The target is the Sporulation initiation factor Spo0A C-terminal domain-containing protein from Ruminococcus sp.

Target sequence: MKNIIKEAAKQNNVSVKEVHREIGAAIDEGMKCTDPYAIEFWKQFGGKKPTVEQFLKALSACVSSEISKA

Starting nanobody, numbered sequentially along its chain: QVQLQESGGGLVQAGGSLRLSCTVSGRTLSIYAIGWFRQAAGKGREFVAAMVSHTGVSYHTDSVKGRFTISKDSAKNTMYLQMNSLKPEDTAVYYCAHGNAIVFLRLPEYYDNWGQGTQVTVSS

Folding the sequences together gives this model.
């Protein structure tokens, strides 16, 4: 998780703190989304806001799982 | 083999609004990135906005924050870019792009597939 955030900061020429903050703000907006798929996605966190690290871990797991089935 | 089709471009007066659509077809993961980039004449592609599909998580470049909103209709596999309060400097070819990156999503290198582009022209 920290390596993913560090790499994004390096590639985008911004601080790790800024990447972390922007992802956290984007999570806030995403949790307000009314799309049925988004509502289902956020249920895995039990109605609580995940940390940036928890969010990225969940996304990585979904992607890895689908790639391995291919 | 993801294919992207943009639509909704056109000519609009400054202060006006336009909604771009990007329809995604082909085999996709359930989590993927859709981004909007724009290219003004004689310039490189500039990041506009991006979303992680099926989550509502989105990012916007500073110059469009508060004016542009990215959204998704999952029933139609269609992403939208709602552009309000348009300015002449928003004039560009707008491209949608698809990739499997999941973090930050601001660079063209994060995307593997691109649409053909749709022209947006904002007159003063």
């Amino acid at each position: 998780m920290k390596n993913i955030i560090k790499e994004a900061a390096k590639q985008n020429n911004v601080s790790v703190k800024e990447v972390h903050r922007e992802i956290g703000a984007a999570i806030d907006e995403g949790m307000k989304c009314t799309d049925p798929y988004a509502i289902e996605f956020w249920k895995q966190f039990g109605g609580k806001k995940p940390t940036v690290e928890q969010f990225l871990k969940a996304l990585s797991a979904c992607v890895s799982s689908e790639i391995s089935k291919a | 083999q993801v294919q992207l089709q943009e639509s909704g471009g056109g000519l609009v007066q400054a202060g006006g609004s336009l909604r771009l659509s990007c329809t995604v077809s082909g085999r996709t993961l359930s989590i993927y990135a859709i981004g909007w980039f724009r290219q003004a004449a004689g310039k490189g592609r500039e990041f506009v906005a991006a979303m992680v599909s099926h989550t509502g998580v989105s990012y916007h470049t500073d110059s469009v924050k508060g004016r542009f909103t990215i959204s998704k209709d999952s029933a139609k596999n269609t992403m939208y870019l709602q552009m309000n309060s348009l300015k002449p400097e928003d004039t560009a070819v707008y491209y949608c792009a698809h990739g499997n990156a999941i973090v930050f999503l601001r660079l063209p290198e994060y995307y593997d597939n691109w649409g053909q582009g749709t022209q947006v022209t904002v007159s003063s």

All structures and binding outcomes here are computed predictions, and none has been measured.

The first trial combines I31T in CDR1, V52I in CDR2 and L107R in CDR3. The binder's I31 rests against target F41, L59, C62 and V63, its V52 against target L59, and its L107 against target Q11 and N12. Predicted engagement of the target wanes sharply, and the starting design remains the parent sequence. No reliable binding pose emerges, so the loss cannot be traced to any one substitution.

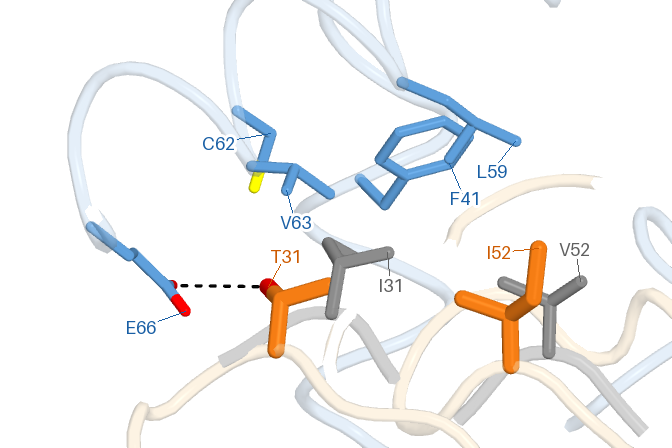
I31T and V52I near target F41, L59, C62 and V63, with old side chains in gray, new ones in orange and target residues in blue. Dashes in these pictures mark polar contacts in a single prediction; the text goes by what most predictions agree on, which may be fewer bonds.

The next trial pairs F104W with L107R, both in CDR3. F104 lies against target N12, V19 and E22, and L107 against Q11 and N12. Under these substitutions, modelled affinity goes down. R107 keeps the leucine's partners, but W104 trades target N12 for A8, and the binder's I102 loses target S60. The larger ring may shift the loop, though the arginine could also be responsible.

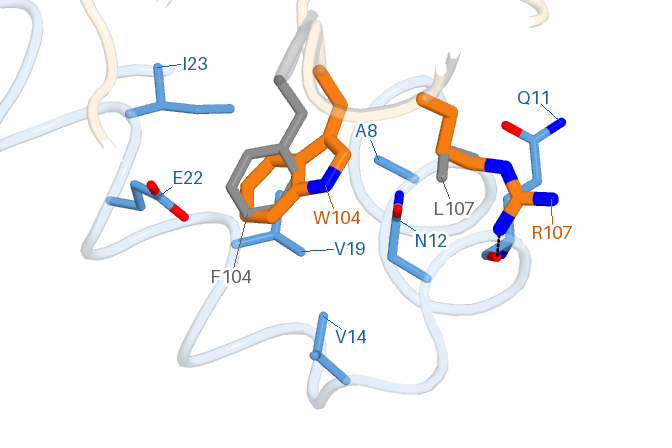
F104W and L107R near target A8, Q11, N12, V19 and E22.

S30G, G56S and I102V touch all three CDRs. S30 hydrogen-bonds to target E66, G56 grazes target E29, G30, C33 and A38, and I102 contacts target L59 and S60. Carrying these substitutions, the binder is predicted to interact far more weakly than the parent sequence. Its placement is uncertain, but a lost hydroxyl at 30, crowding at 56 and a shorter reach at 102 are all possible costs.

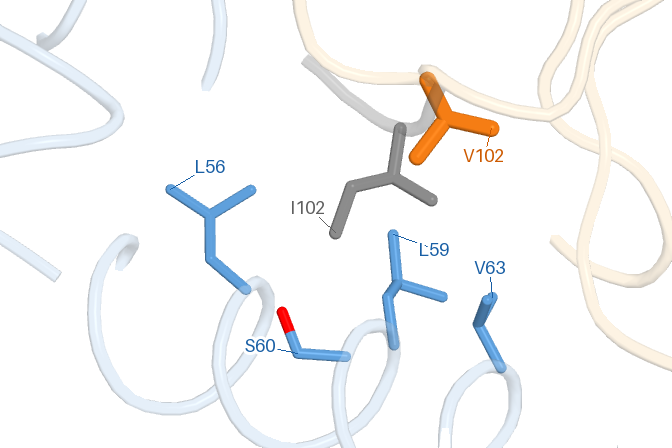
I102V overlaid on the parent's pose, near target L56, L59, S60 and V63.

Consider S58N with F104I. In CDR2, S58 only brushes target A26, while F104 sits against target N12, V19 and E22. Relative to the parent sequence, computed affinity is lowered. The variant has no dependable pose. Isoleucine keeps position 104 hydrophobic, but may be a poor stand-in for a broad, flat ring.

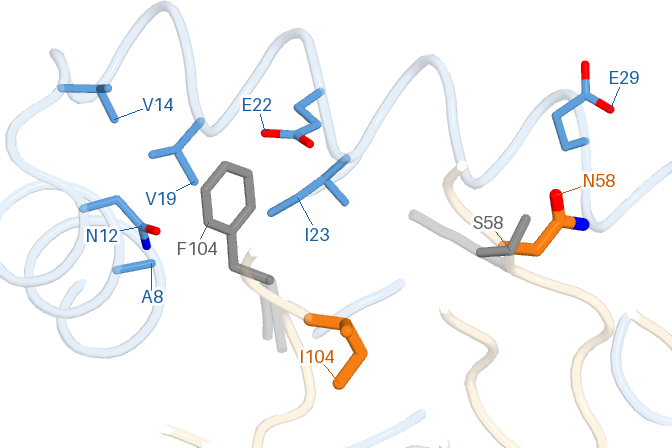
F104I and S58N near target N12, V19, E22 and E29.

V52A, I102T and F104A each shrink a hydrophobic side chain. V52 and I102 both touch target L59, with I102 also reaching S60, and F104 covers target N12, V19 and E22. Under this combination, predicted affinity moves steeply downward. No clear binding arrangement is found, plausibly because so much nonpolar surface disappears at once.

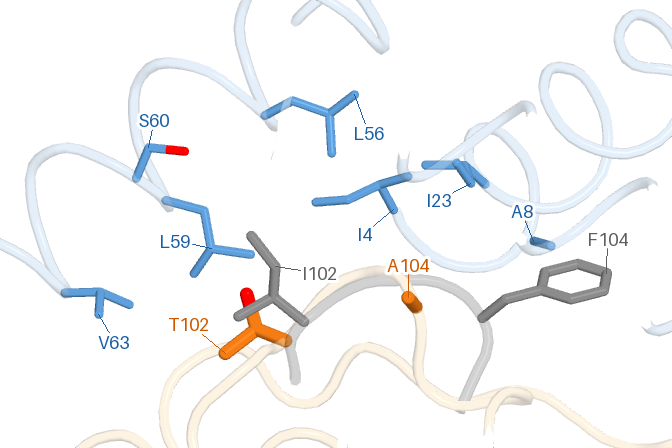
F104A and I102T near target A8, I23, L56 and L59.

G56N and V57F enlarge neighbors in CDR2. G56 skims the target around G30 and C33, and V57 nestles against target A26, W42 and F55. Engagement is predicted to fall off heavily. The complex cannot be modelled with confidence, but this part of the loop may lie too close to the target to accept extra bulk.

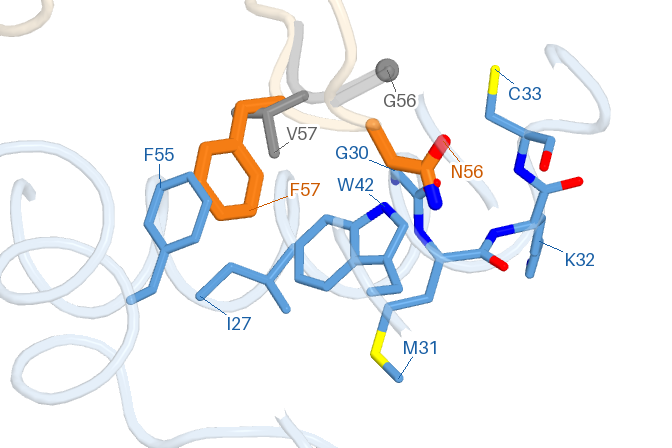
V57F and G56N overlaid on the parent's pose, near target I27, G30, W42 and F55.

Next come L29G, S30D and F104Y. L29 leans on target E66, S30 hydrogen-bonds to it, and F104 meets target N12, V19 and E22. Under these substitutions, predicted affinity goes up, and the variant becomes the parent sequence. Y104 retains the ring's contacts, adds target V14 and hydrogen-bonds to E22. G29 now scarcely reaches target E66, while D30 keeps a backbone hydrogen bond to it but brings a like charge close. The tyrosine is the likeliest source of the gain, since its hydroxyl suits an acidic neighbor, although its effect is not isolated.

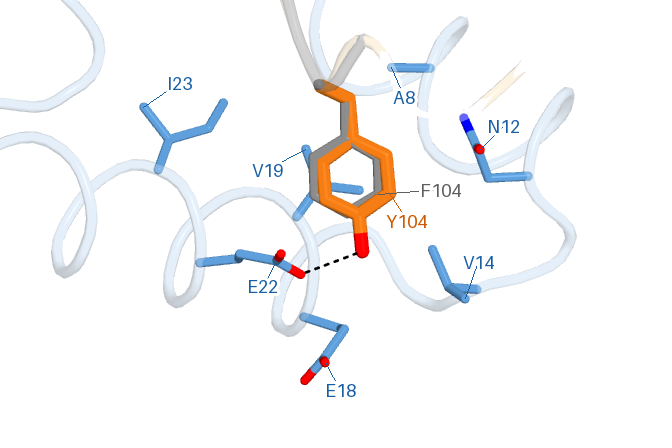
F104Y near target N12, V14, V19 and E22.

S58G and V103F follow. S58 has only a glancing contact with target A26, whereas V103 in CDR3 fits against target I4, A8 and L56. With this pair, the modelled interaction is weaker than that of the parent sequence. G58 stays marginal. F103 keeps target I4 and L56 but exchanges A8 for S60, and the binder's I102 shifts from target S60 to V63. The ring may be too large for the valine's niche, displacing its neighbor.

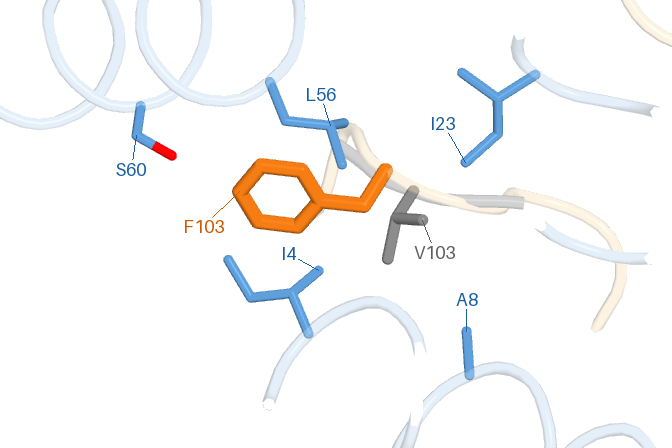
V103F near target I4, A8, L56 and S60.

Take Y104R with L107Q. Y104 contacts target N12, V14 and V19 and hydrogen-bonds to E22, while L107 lies along target Q11 and N12. Computed affinity is greatly lowered relative to the parent sequence, and no trustworthy pose is found. Arginine could in principle pair with target E22, but probably cannot replace the ring against the nearby valines.

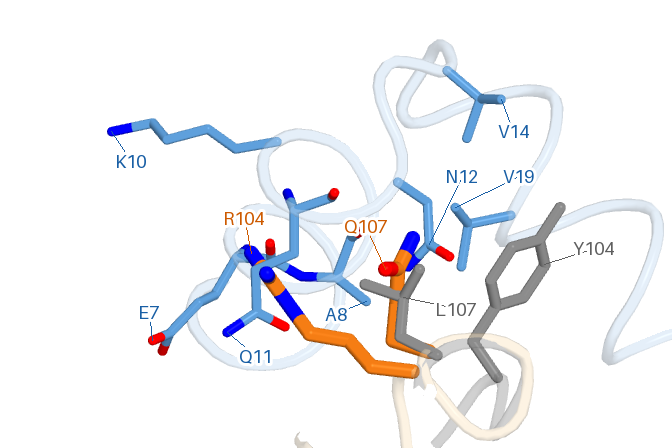
Y104R and L107Q overlaid on the parent's pose, near target Q11, N12, V14 and V19.

Another trial joins T55F in CDR2 to I102T. T55 touches target F41 and makes a backbone hydrogen bond to W42, and I102 rests on target L59 and S60. Under these changes, expected affinity moves far downward. The geometry is unresolved. A bulky ring might disturb the backbone bond, and threonine offers target L59 less hydrophobic surface.

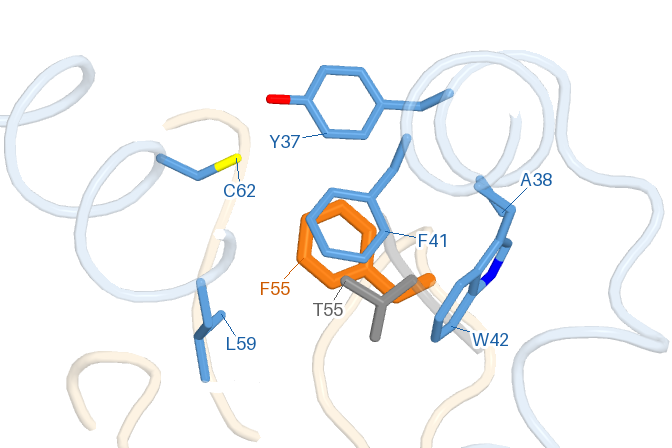
T55F near target Y37, F41 and W42.

H54M and Y104Q replace ring-bearing residues with flexible ones. H54 in CDR2 lies against target Y37, and Y104 spans target N12, V14, V19 and E22. Predicted engagement by this variant wanes markedly, leaving no convincing pose. Glutamine can still donate a hydrogen bond, which hints that this ability alone is not enough at 104, though H54M may share the blame.

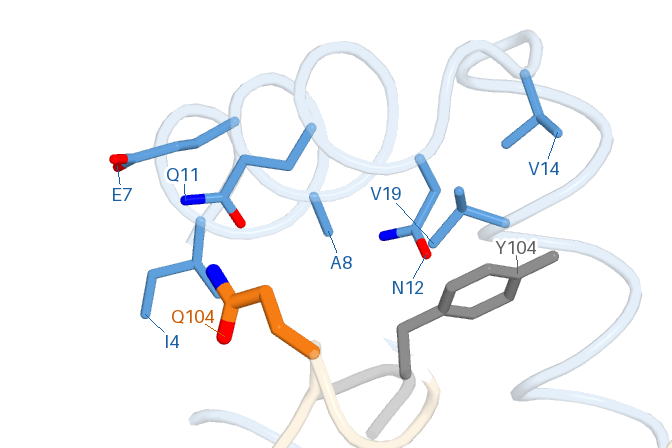
Y104Q overlaid on the parent's pose, near target A8, N12, V14 and V19.

D30N is then tried with Y104R. D30 bonds through the backbone to target E66 despite their like charges, and Y104 hydrogen-bonds to target E22. Under this pair, modelled affinity goes down sharply. The binder again lacks a credible placement. Any relief of charge repulsion at 30 seems too small to offset losing the tyrosine.

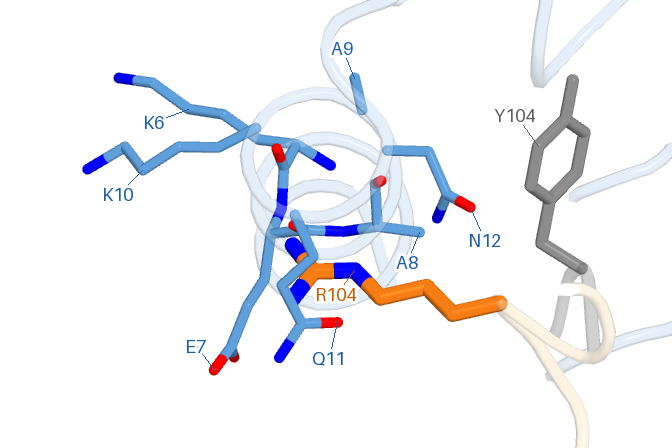
Y104R overlaid on the parent's pose, near target E7, A8, Q11 and N12.

V103T, Y104H and Y110M all fall in CDR3. V103 contacts target I4, A8 and L56, Y104 covers the patch around target V19 and E22, and Y110 hydrogen-bonds to target Q11 and N12. Carrying all three, the binder forms a much weaker predicted interaction than the parent sequence. No firm pose shows why, but threonine and histidine bring polarity to largely nonpolar surroundings, and methionine lacks the tyrosine's hydroxyl.

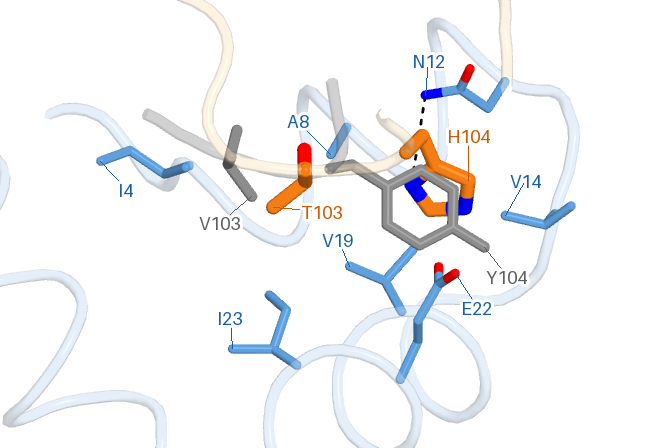
Y104H and V103T near target I4, A8, V19 and E22.

Consider D30G with Y110W. D30 has its backbone bond to target E66, and Y110 both lies against target Q11 and hydrogen-bonds to Q11 and N12. Computed affinity is lowered by a wide margin. G30 hardly reaches target E66, W110 touches target A8 and Q11 without the hydrogen bonds, and the binder's Y59 loses target I23. The missing polar bonds at both sites probably outweigh what the larger ring adds.

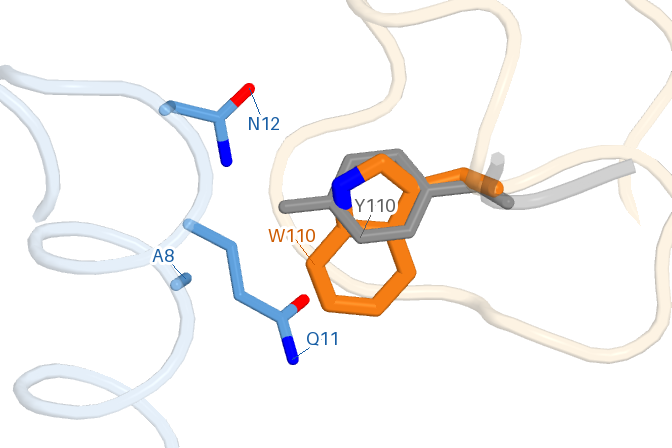
Y110W near target A8, Q11 and N12.

V52A, V103A and L107V trim three aliphatic residues. V52 touches target L59, V103 touches target I4, A8 and L56, and L107 touches target Q11 and N12. Under this set, predicted affinity drops a long way. No reliable complex emerges, perhaps because the shorter side chains leave gaps against the target's helices.

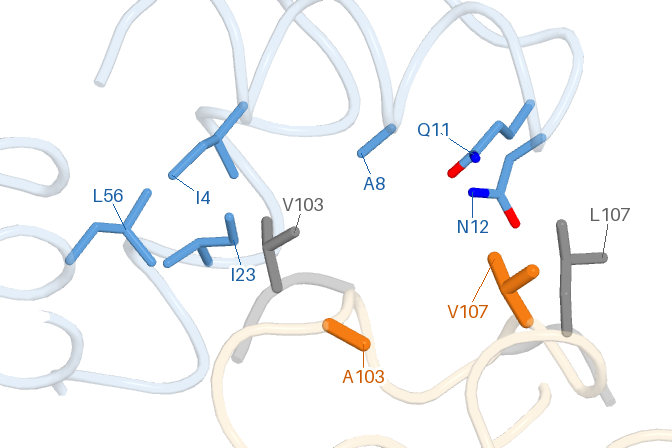
V103A and L107V overlaid on the parent's pose, near target I4, Q11, N12 and L56.

The following trial combines I31E with R106K in CDR3. I31 now rests on target L59 and C62, and R106 forms a salt bridge with target E22. Predicted engagement intensifies, and this variant becomes the parent sequence. K106 preserves the salt bridge, while E31 only grazes target C62 and V63. Elsewhere, the binder's framework K72 gains a salt bridge to target D35, and its K65 approaches the like-charged target R21. The binder's V52, H54 and Y59 lose target L59, Y37 and I23, respectively. The local contacts do not explain the gain, which may come from a resettling of the binder that brings in the framework salt bridge.

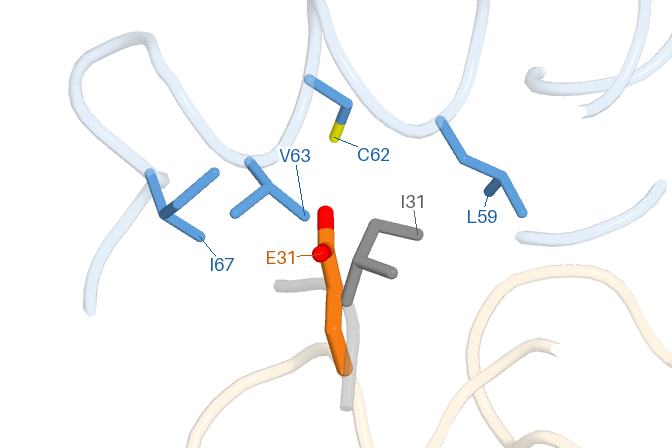
I31E near target L59, C62 and V63.

G56H, K106L and L107Y come next. G56 passes close to target G30 and C33, K106 pairs with target E22, and L107 lies on target Q11 and N12. Under these substitutions, modelled affinity goes down steeply, with no dependable pose. Leucine cannot make the salt bridge, and histidine may crowd position 56, as serine and asparagine may have done.

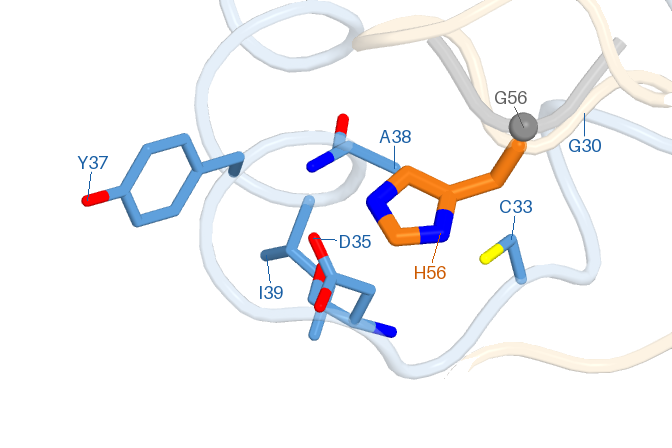
G56H overlaid on the parent's pose, near target G30, C33, D35 and A38.

S53A and Y59I in CDR2 are combined with I102L. S53 brushes target D35, Y59 lies against target E22 and A26, and I102 contacts target L59. The resulting interaction is predicted to be far weaker than that of the parent sequence. With the pose uncertain, the cause is open. Losing the broad ring at 59 is the biggest chemical change, but leucine's different branching could also matter.

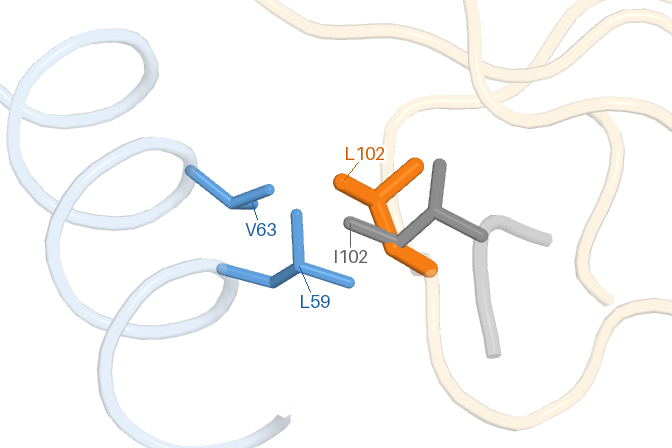
I102L near target L59 and V63.

Now take T55R, I102T and L107V. T55 touches target F41 and bonds through the backbone to W42, I102 meets target L59, and L107 meets target Q11 and N12. Relative to the parent sequence, expected affinity is greatly lowered. No clear pose results. A long, charged arginine may sit badly among the target's aromatic residues, while the other substitutions reduce hydrophobic surface.

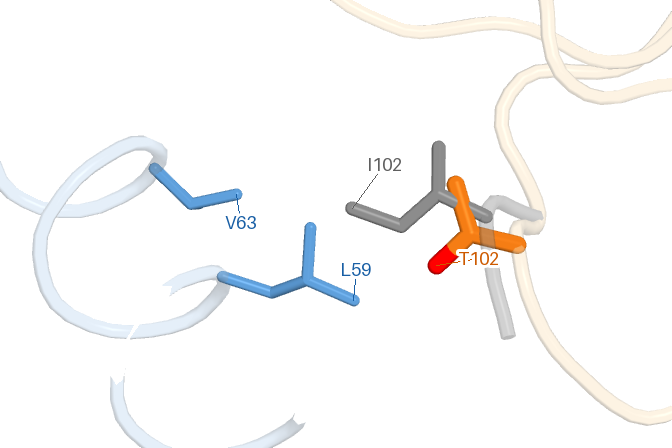
I102T overlaid on the parent's pose, near target L59 and V63.

The best design overall carries L29G, S30D, I31E, F104Y and R106K. Its predicted binding is far better than that of the starting design, though confidence in the modelled interface is moderate.

Final sequence: QVQLQESGGGLVQAGGSLRLSCTVSGRTGDEYAIGWFRQAAGKGREFVAAMVSHTGVSYHTDSVKGRFTISKDSAKNTMYLQMNSLKPEDTAVYYCAHGNAIVYLKLPEYYDNWGQGTQVTVSS

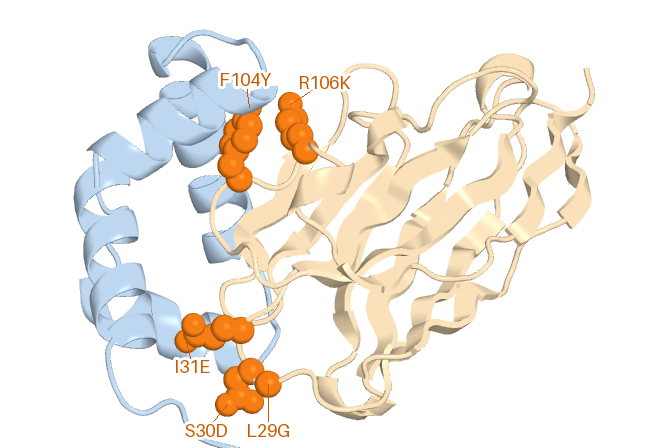
The final complex, with the target in pale blue, the binder in pale orange and side chains that differ from the start as orange spheres.

Against this target, the predictions favor a CDR3 that combines close hydrophobic fit with well-placed polar groups. Tyrosine at 104 lies against target A8, N12, V19 and I23 and hydrogen-bonds to E22, which also pairs with a positive residue at 106. Isoleucine at 102 meets target L59, and a compact valine at 103 fits against target I4, I23 and L56. Leucine at 107 and a hydrogen-bonding tyrosine at 110 hold target Q11 and N12.

In CDR2, the favored residues are threonine at 55 beside target F41 and W42, glycine at 56, valine at 57 against target A26, W42 and F55, and tyrosine at 59 against target E22 and A26. Framework K72 and S74 supply a salt bridge and a hydrogen bond to target D35. CDR1 contributes little direct contact in the final model and accommodates acidic residues at 30 and 31.

The predictions disfavor replacing the six-membered aromatic ring at 104, adding bulk at 55 to 57 or at 103, trimming the hydrophobic residues of CDR3, and giving up the polar bonds at 106 and 110. Because every trial changes several residues together, each of these preferences remains an inference.